# A minibinder against a Paraburkholderia mechanosensitive channel protein

The target is a mechanosensitive ion channel family protein from Paraburkholderia, possibly a single domain of it.

Target sequence: MINYSSGGTQRIEVEVELAERKDVDAAIGELKKLIADDPRVLSGATLAPVVTVAGYPDDGGATLRIAAWVRTPDVPLAGGDLQAHAQAALEQAGCPVAA

The binder has 84 residues and starts from this sequence: SKFRFNFDLEFKNVGEAKALLLDAINQLKEEIKKDKSEKYLKALLSGFGEFLDEIMKENGPEAFEDIKKAFEKVVKIFEKKISQ

In silico complex, binder last:
Amino acid sequence: MINYSSGGTQRIEVEVELAERKDVDAAIGELKKLIADDPRVLSGATLAPVVTVAGYPDDGGATLRIAAWVRTPDVPLAGGDLQAHAQAALEQAGCPVAA
Amino acid sequence: SKFRFNFDLEFKNVGEAKALLLDAINQLKEEIKKDKSEKYLKALLSGFGEFLDEIMKENGPEAFEDIKKAFEKVVKIFEKKISQ
Repeated sequence: MINYSSGGTQRIEVEVELAERKDVDAAIGELKKLIADDPRVLSGATLAPVVTVAGYPDDGGATLRIAAWVRTPDVPLAGGDLQAHAQAALEQAGCPVAA
Repeated sequence: SKFRFNFDLEFKNVGEAKALLLDAINQLKEEIKKDKSEKYLKALLSGFGEFLDEIMKENGPEAFEDIKKAFEKVVKIFEKKISQ
């Protein structure tokens, strides 16, 4: 059951840097799978998580952005945890992350 | 490697905010003890540090000095671990 009381959920954004632009479509797919399996990420119709391209820096890579809603107690650590798991998932899928 | 938080987050009082931060600090201590990669632990510490800085910026840093010191001790524990 999702708690809809005001102040009970918080939107977080996490950025991940891809080393190569050719991997963007595959990386988005992998990040969507990761998010769907994350027990802290809320998935109601008004709180659906989003994966987008935030930019194409001059180094030839791409910046991906994950926007997700979590319950307030999860906020302090969810960002770092999600970023680390996202980087690992992309590396395992053959979508290298920028150093 | 940047995090953004929705600034609509409000606490009923400083005590509620501190309880949330202290719980997260205790979780960080436990994660450092586990067999977690240095990269993973750095991401957790960085994410928490950015959240704490935002809370202090929005709510006045003086009220959270004790929390900041507690976090710095956790960072030192981590730094000793990776230097061995």

The site combines a strand edge, around target Gln10 to Glu15, with a largely helical surface from Thr72 to His85. The starting binder pairs its backbone with that edge and rests two helices against the adjoining surface. All structures and binding effects here are computational predictions, not experimental measurements.

Every mutation is in the binder. Each design is made from, and compared with, the best one so far, called the reference.

## The strand edge and its neighbors

The first design combines F5I, N6T, L9V and E10N, and predicted binding is stronger. The binder shifts: position 5 moves from target Ile12 and Val75 to Val14 and Gly79, and position 6 switches its backbone pairing from target Arg11 to Glu13. Binder Val9 and Phe7 reach target Val75, while binder Asn10 hydrogen-bonds with target Gln10. Beta-branched residues favor strands and may support the new register, though no mutation is isolated. This design becomes the reference.

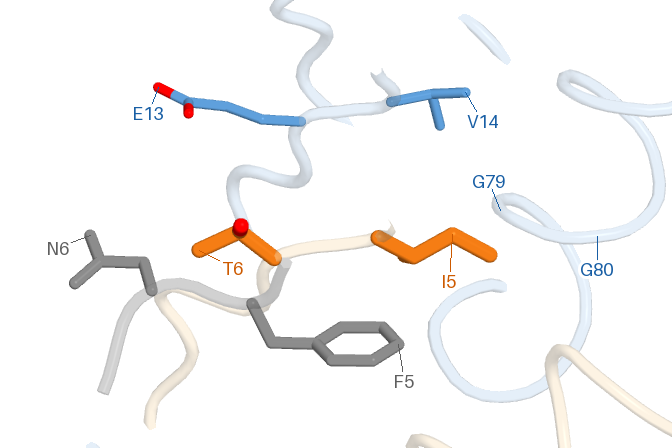
F5I and N6T near target Glu13, Val14, Gly79 and Gly80, with the old binder overlaid on the new pose (old side chains gray, new orange, target residues blue). These views use one predicted model apiece and draw its polar contacts as dashes; some don't hold up in repeat predictions, and the text doesn't count them.

With A17I and F51L, predicted binding is about the same. Binder position 17 makes no lasting target contact in either form, and Leu51 covers target Val75 and Pro76 as phenylalanine did. That patch appears not to require an aromatic ring. The reference stands.

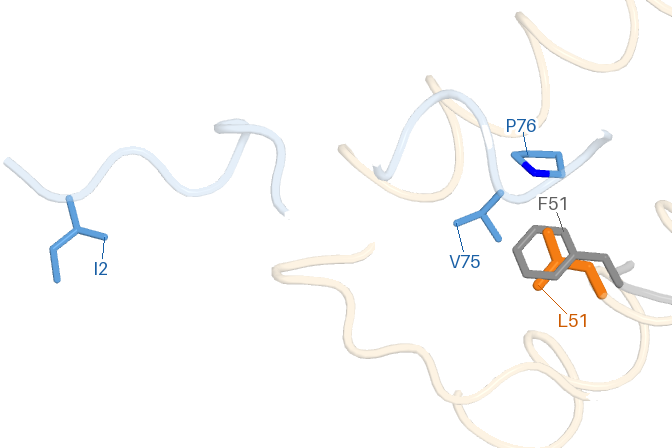
F51L beside target Ile2, Val75 and Pro76.

S1D, F7L, N10S and E16R weaken predicted binding. Binder Asp1 leaves target Ala99, Leu7 leaves Val75, Ser10 loses the bond with Gln10, and Arg16 finds no partner. The pose shifts and backbone pairing with target Glu13 and Glu15 is lost, a plausible cause. The mutations are dropped.

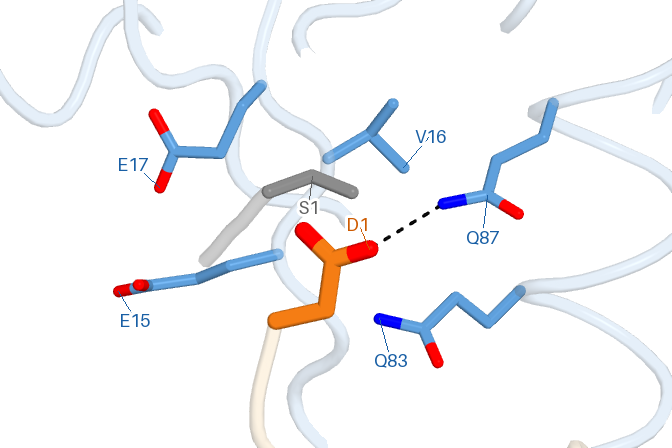
S1D near target Glu15, Val16 and Glu17, with the old binder overlaid on the new pose.

Predicted binding is much weaker for F3Q with L44F, and no reliable complex emerges. In the reference, binder Phe3 lies against target Val16, Gln83, Gln87 and Val97, and binder Leu44 against target Asp81. Lost hydrophobic contact or crowding at position 44 could be responsible. Neither mutation is kept.

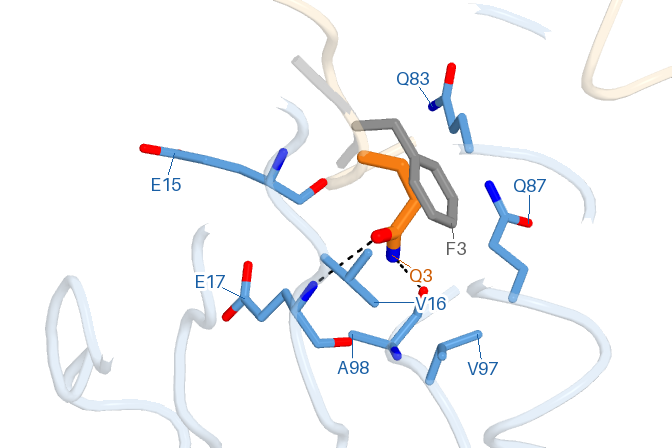
F3Q with target Val16, Gln83, Gln87 and Val97.

## The helical surface and adjoining strand contacts

T6I, K12R, Y40K and F51V also give much weaker predicted binding. Binder Lys40 retains target Ala84 but loses tyrosine's hydrogen bond to Asp81 and its packing on His85, while the shorter Val51 releases target Val75. Binder Ile6 touches target Glu13 without the former backbone bond, and Arg12 meets target Tyr4. The losses seem to outweigh the gains, and the reference is unchanged.

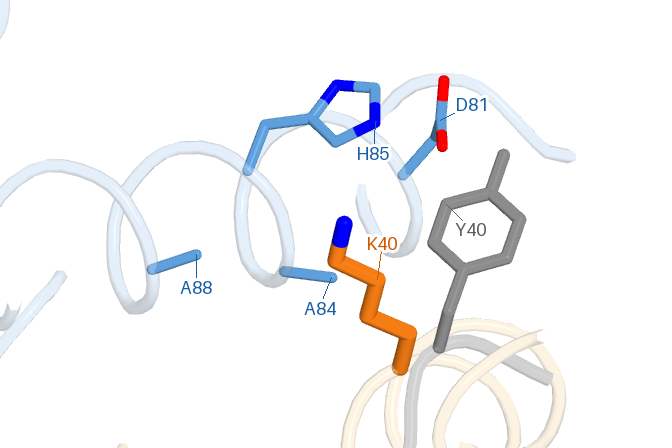
Y40K beside target Asp81, Ala84 and His85.

The pair F7L and L28K greatly weakens predicted binding, leaving no dependable pose. In the reference, binder Phe7 covers target Val75 and binder Leu28 covers target Leu77. Shrinking one hydrophobic contact and placing a charge at the other is probably costly, so far as a paired change can show. Both are discarded.

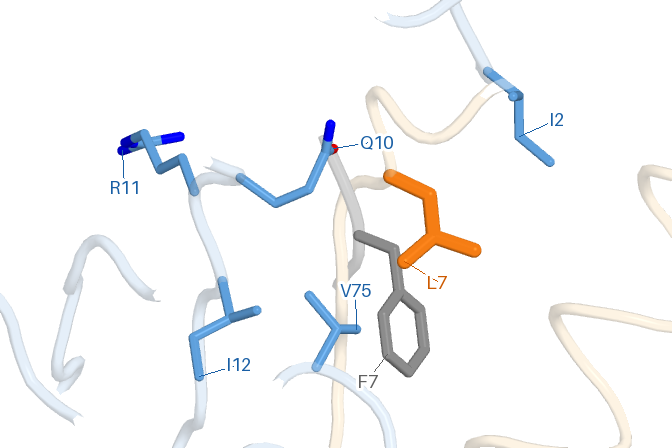
F7L near target Ile12 and Val75.

For F3R with F51L, predicted binding is stronger. Binder Arg3 gives up phenylalanine's packing and only grazes target Glu15. Binder Leu51 keeps target Val75 and Pro76, and Phe7 gains target Ile12. The earlier neutral design containing F51L hints that F3R matters, but the contacts do not clearly explain the gain. They do suggest that Phe3 is dispensable, casting more suspicion on L44F in the F3Q design. Both mutations enter the new reference.

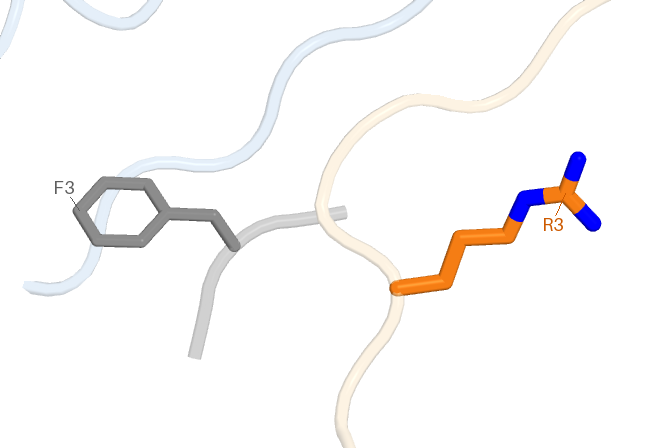
F3R with the old binder overlaid on the new pose and no target residue close enough to draw.

## The target's N-terminus and the ends of the binder strand

V9T, N10Q, Q27I and A43N make predicted binding much weaker, with no credible pose. In the current reference, binder Val9 pairs with the backbone of target Met1 and Asn3 and packs against Ile2, Gln10 and Val75. Binder Asn10 hydrogen-bonds to target Asn3 and Ser5, Gln27 meets Leu77, and Ala43 meets Gly80 and Ala84. Added polarity at 9 or extra length at 10 may upset this close fit. None is retained.

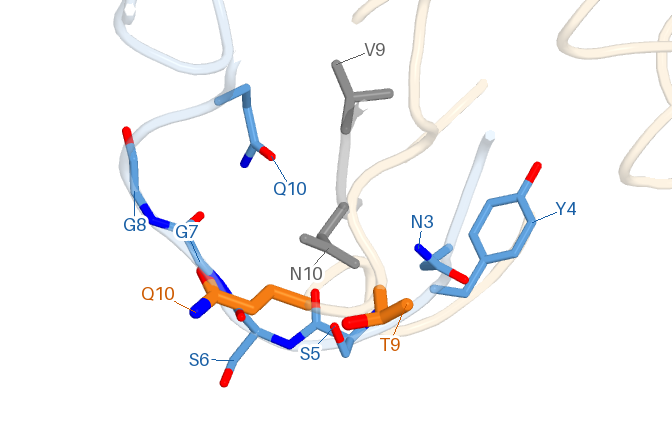
V9T and N10Q overlaid on the reference pose, near target Asn3, Ser5 and Gln10.

Predicted binding weakens with R4Q, E16D, E54R and N59T. Binder Gln4 keeps the backbone bond to target Glu15 but leaves Gln83, and Asp16 loses a marginal touch on target Thr72. Binder Arg54 stays on target Ile2 without bonding to the Met1 backbone, whereas Thr59 preserves the contacts with target Tyr4. These modest differences single out no cause, and the reference stays.

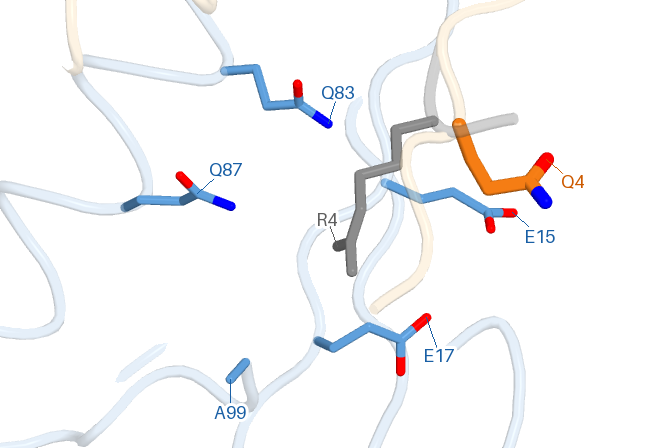
R4Q near target Glu15 and Gln83.

A design with R4K, G15A, E54Y and E58K has much weaker predicted binding and no trustworthy pose. R4K preserves charge, and binder Gly15 has no steady target contact. Binder Glu54 and Glu58, however, hydrogen-bond to the backbone of target Met1 and Ile2 in the reference, so replacing both acids may release the target's N-terminus. The set is dropped.

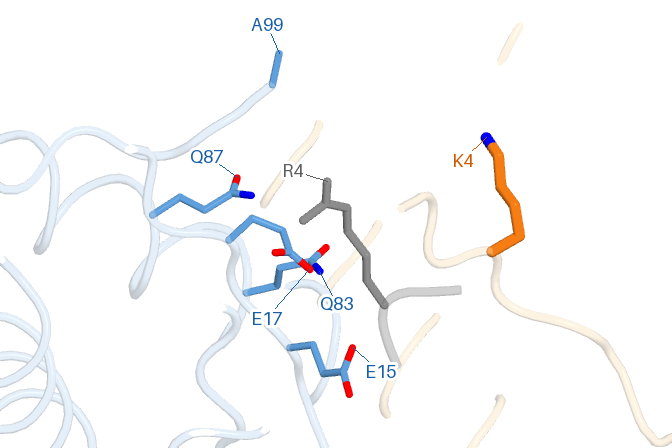
R4K overlaid on the reference pose, near target Glu15, Glu17 and Gln83.

K2D, F7V, A24K and Y40R leave predicted binding much weaker. Binder Asp2 cannot keep lysine's salt bridge to target Glu17. Binder Val7 retains target Ile12 but loses Val75 and the Met1 backbone bond, and Arg40 merely brushes target His85. A new salt bridge from binder Lys24 to target Asp81 evidently does not compensate in the shifted pose. The reference is retained.

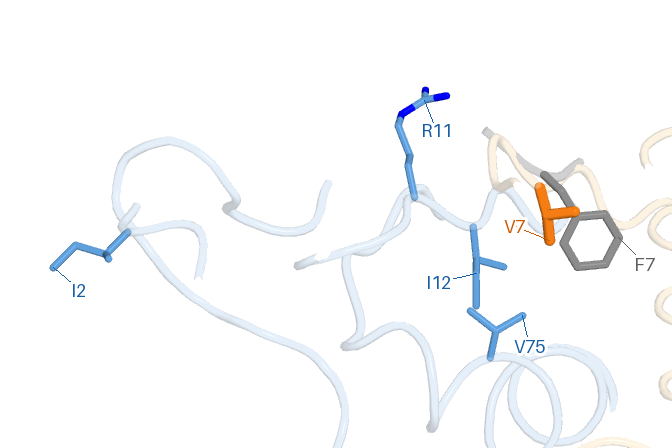
F7V beside target Ile12 and Val75.

With K12E and A43G, predicted binding is again much weaker. Binder Glu12 loses the backbone pairing with target Ser5, and Gly43 lacks the methyl group that met target Gly80 and Ala84. Glycine may also loosen the helix. Binder Phe7 leaves target Ile12 and Val75, although Lys39 gains a salt bridge to target Glu91. Neither mutation carries forward.

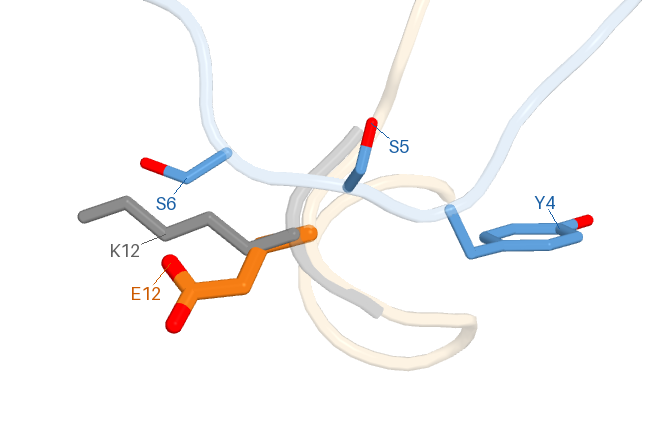
K12E beside target Tyr4, Ser5 and Ser6.

## The surface around target Val75, Pro76 and Leu77

Combining F7W, A17M, L44M and L51D greatly weakens predicted binding, and no reliable pose is found. Binder position 17 is peripheral, and methionine at 44 remains hydrophobic. Likelier causes are aspartate replacing the leucine over target Val75 and Pro76, or tryptophan crowding the space by target Ile12. The reference holds.

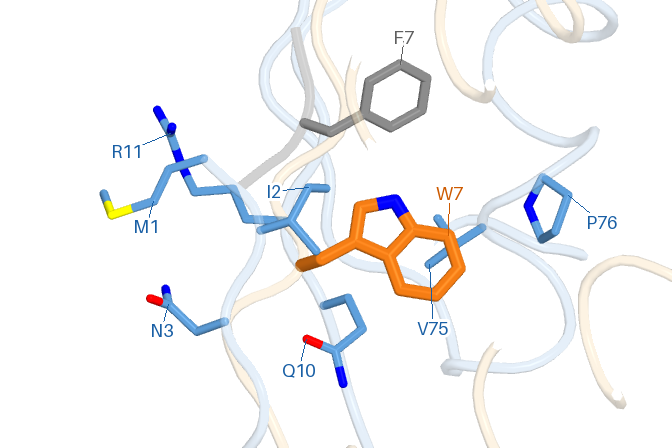
F7W overlaid on the reference pose, near target Met1, Ile2 and Val75.

L20V and V74A leave predicted binding essentially unchanged. Binder Val20 keeps target Thr72 and trades Pro73 for Pro76, suggesting that a smaller hydrophobic residue suffices. Binder position 74 has no steady target contact. The pair is not adopted.

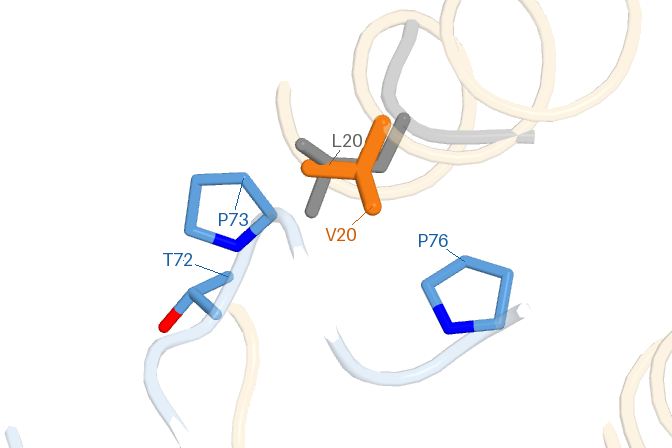
L20V beside target Thr72, Pro73 and Pro76.

Much weaker predicted binding follows F7Y, N13L, F48H and E58K. The pose shifts, and binder Tyr7 keeps target Ile12 and Val75 but loses the Met1 backbone bond. Binder His48 bonds to target Asp81 while leaving Pro76, Lys58 releases target Met1 and Ile2, and Leu13 loses a faint touch on target Tyr4. Poorer hydrophobic cover and a looser hold on the N-terminus may both contribute. All are discarded.

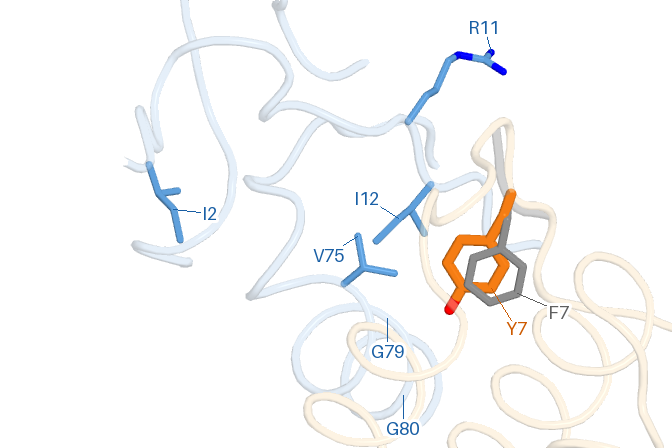
F7Y near target Ile2, Ile12 and Val75.

## Contacts along both sides of the binder strand

R4M, T6V, A43L and E54D produce no clear change in predicted binding. Binder Met4 and Val6 preserve backbone pairing with target Glu15 and Glu13, which appears to tolerate these side chains. Binder Leu43 covers target Gln83 and Ala84. Binder Asp54 keeps target Ile2 but loses the Met1 bond, so that bond seems dispensable here. The reference is not replaced.

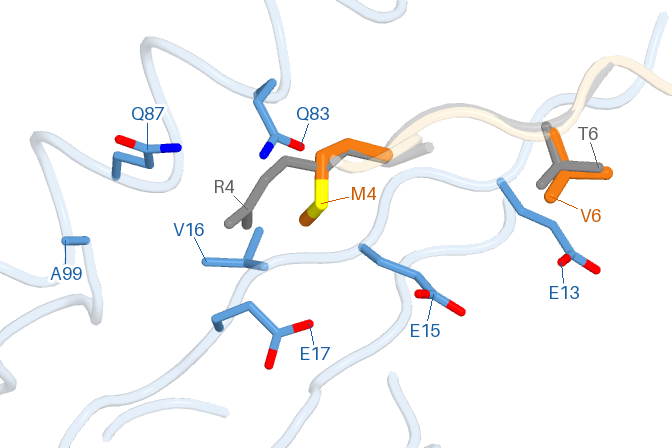
R4M and T6V beside target Glu13, Glu15 and Gln83.

Predicted binding is much weaker with F7Y, L20T, E54Y and I55W. Binder Tyr7 again keeps its packing without the bond to target Met1, and Thr20 moves from target Thr72 and Pro73 to Pro76. Binder Tyr54 and Trp55 both lose target Ile2 as the pose shifts, suggesting that large rings fit poorly there. None is kept.

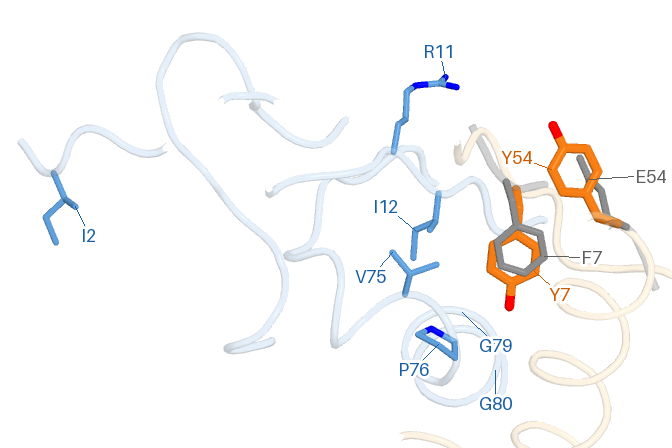
F7Y and E54Y near target Ile2, Ile12 and Val75.

I5K, F11Q, K12L and L44F sharply weaken predicted binding and yield no dependable complex. In the reference, binder Ile5 rests on target Gly79, Phe11 packs against target Ile2, Tyr4 and Thr72, and Lys12 pairs with target Ser5. Polar replacements at 5 and 11 probably sacrifice hydrophobic packing, and L44F again may crowd target Asp81. The reference stands.

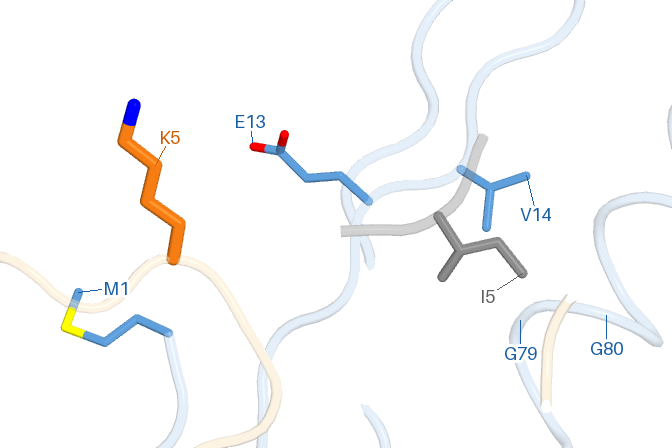
I5K overlaid on the reference pose, near target Val14, Gly79 and Gly80.

With F7L, V14A, A43Q and L44K, predicted binding is much weaker. Binder Leu7 keeps target Val75 but loses Ile12 and Met1, Ala14 leaves target Tyr4, and Gln43 moves to target His85. Binder Lys44 forms a salt bridge with target Asp81 but sits near the like-charged target Arg40. The pose shifts and binder Tyr40 loses Asp81, so the added charge seems a poor exchange. These mutations are dropped.

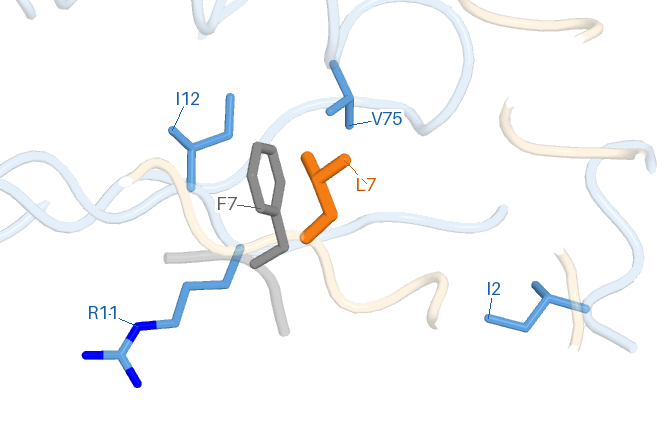
F7L beside target Ile2, Ile12 and Val75.

## What the predictions favor

The best design carries F3R, F5I, N6T, L9V, E10N and F51L. Its predicted binding is much stronger than that of the starting design, and its interface is modelled with confidence.

Final sequence: SKRRITFDVNFKNVGEAKALLLDAINQLKEEIKKDKSEKYLKALLSGFGELLDEIMKENGPEAFEDIKKAFEKVVKIFEKKISQ

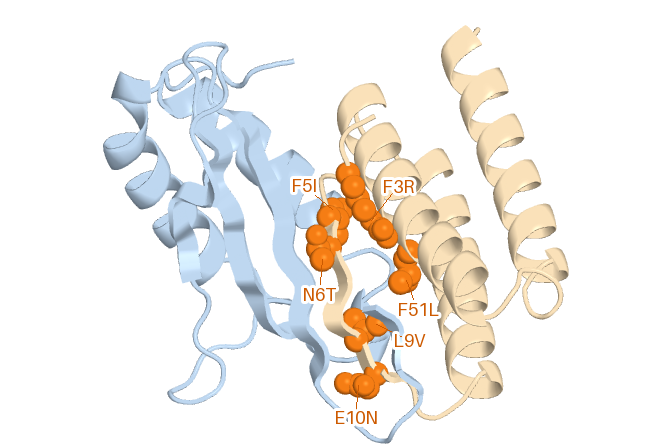
The final complex, with the target pale blue, the binder pale orange and side chains that differ from the start as orange spheres.

The predictions favor a binder strand that pairs with two target segments: binder positions 4, 6 and 8 with Glu15, Glu13 and Arg11, and positions 7, 9, 11 and 12 with the stretch from Met1 to Ser5. Hydrophobic Ile5, Phe7, Val9 and Phe11 supply the binder's packing, and Asn10 adds hydrogen bonds. Every design replacing Phe7 has weaker predicted binding, though none changes it alone.

On the binder's helices, the predictions favor nonpolar residues at 20, 24, 28, 48 and 51 over target Thr72 to Leu77. Binder Tyr40 offers a hydroxyl to target Asp81 and a ring to His85, with leucine at 44 and alanine or leucine at 43 alongside. An acid at binder position 54, with Ile55 and Glu58, suits the target's N-terminus.

Because the mutations come in groups, the cautions are inferences. The predictions argue against charges on the hydrophobic patch, bulky rings at binder positions 44, 54 and 55, and new salt bridges gained at the expense of packing or backbone pairing.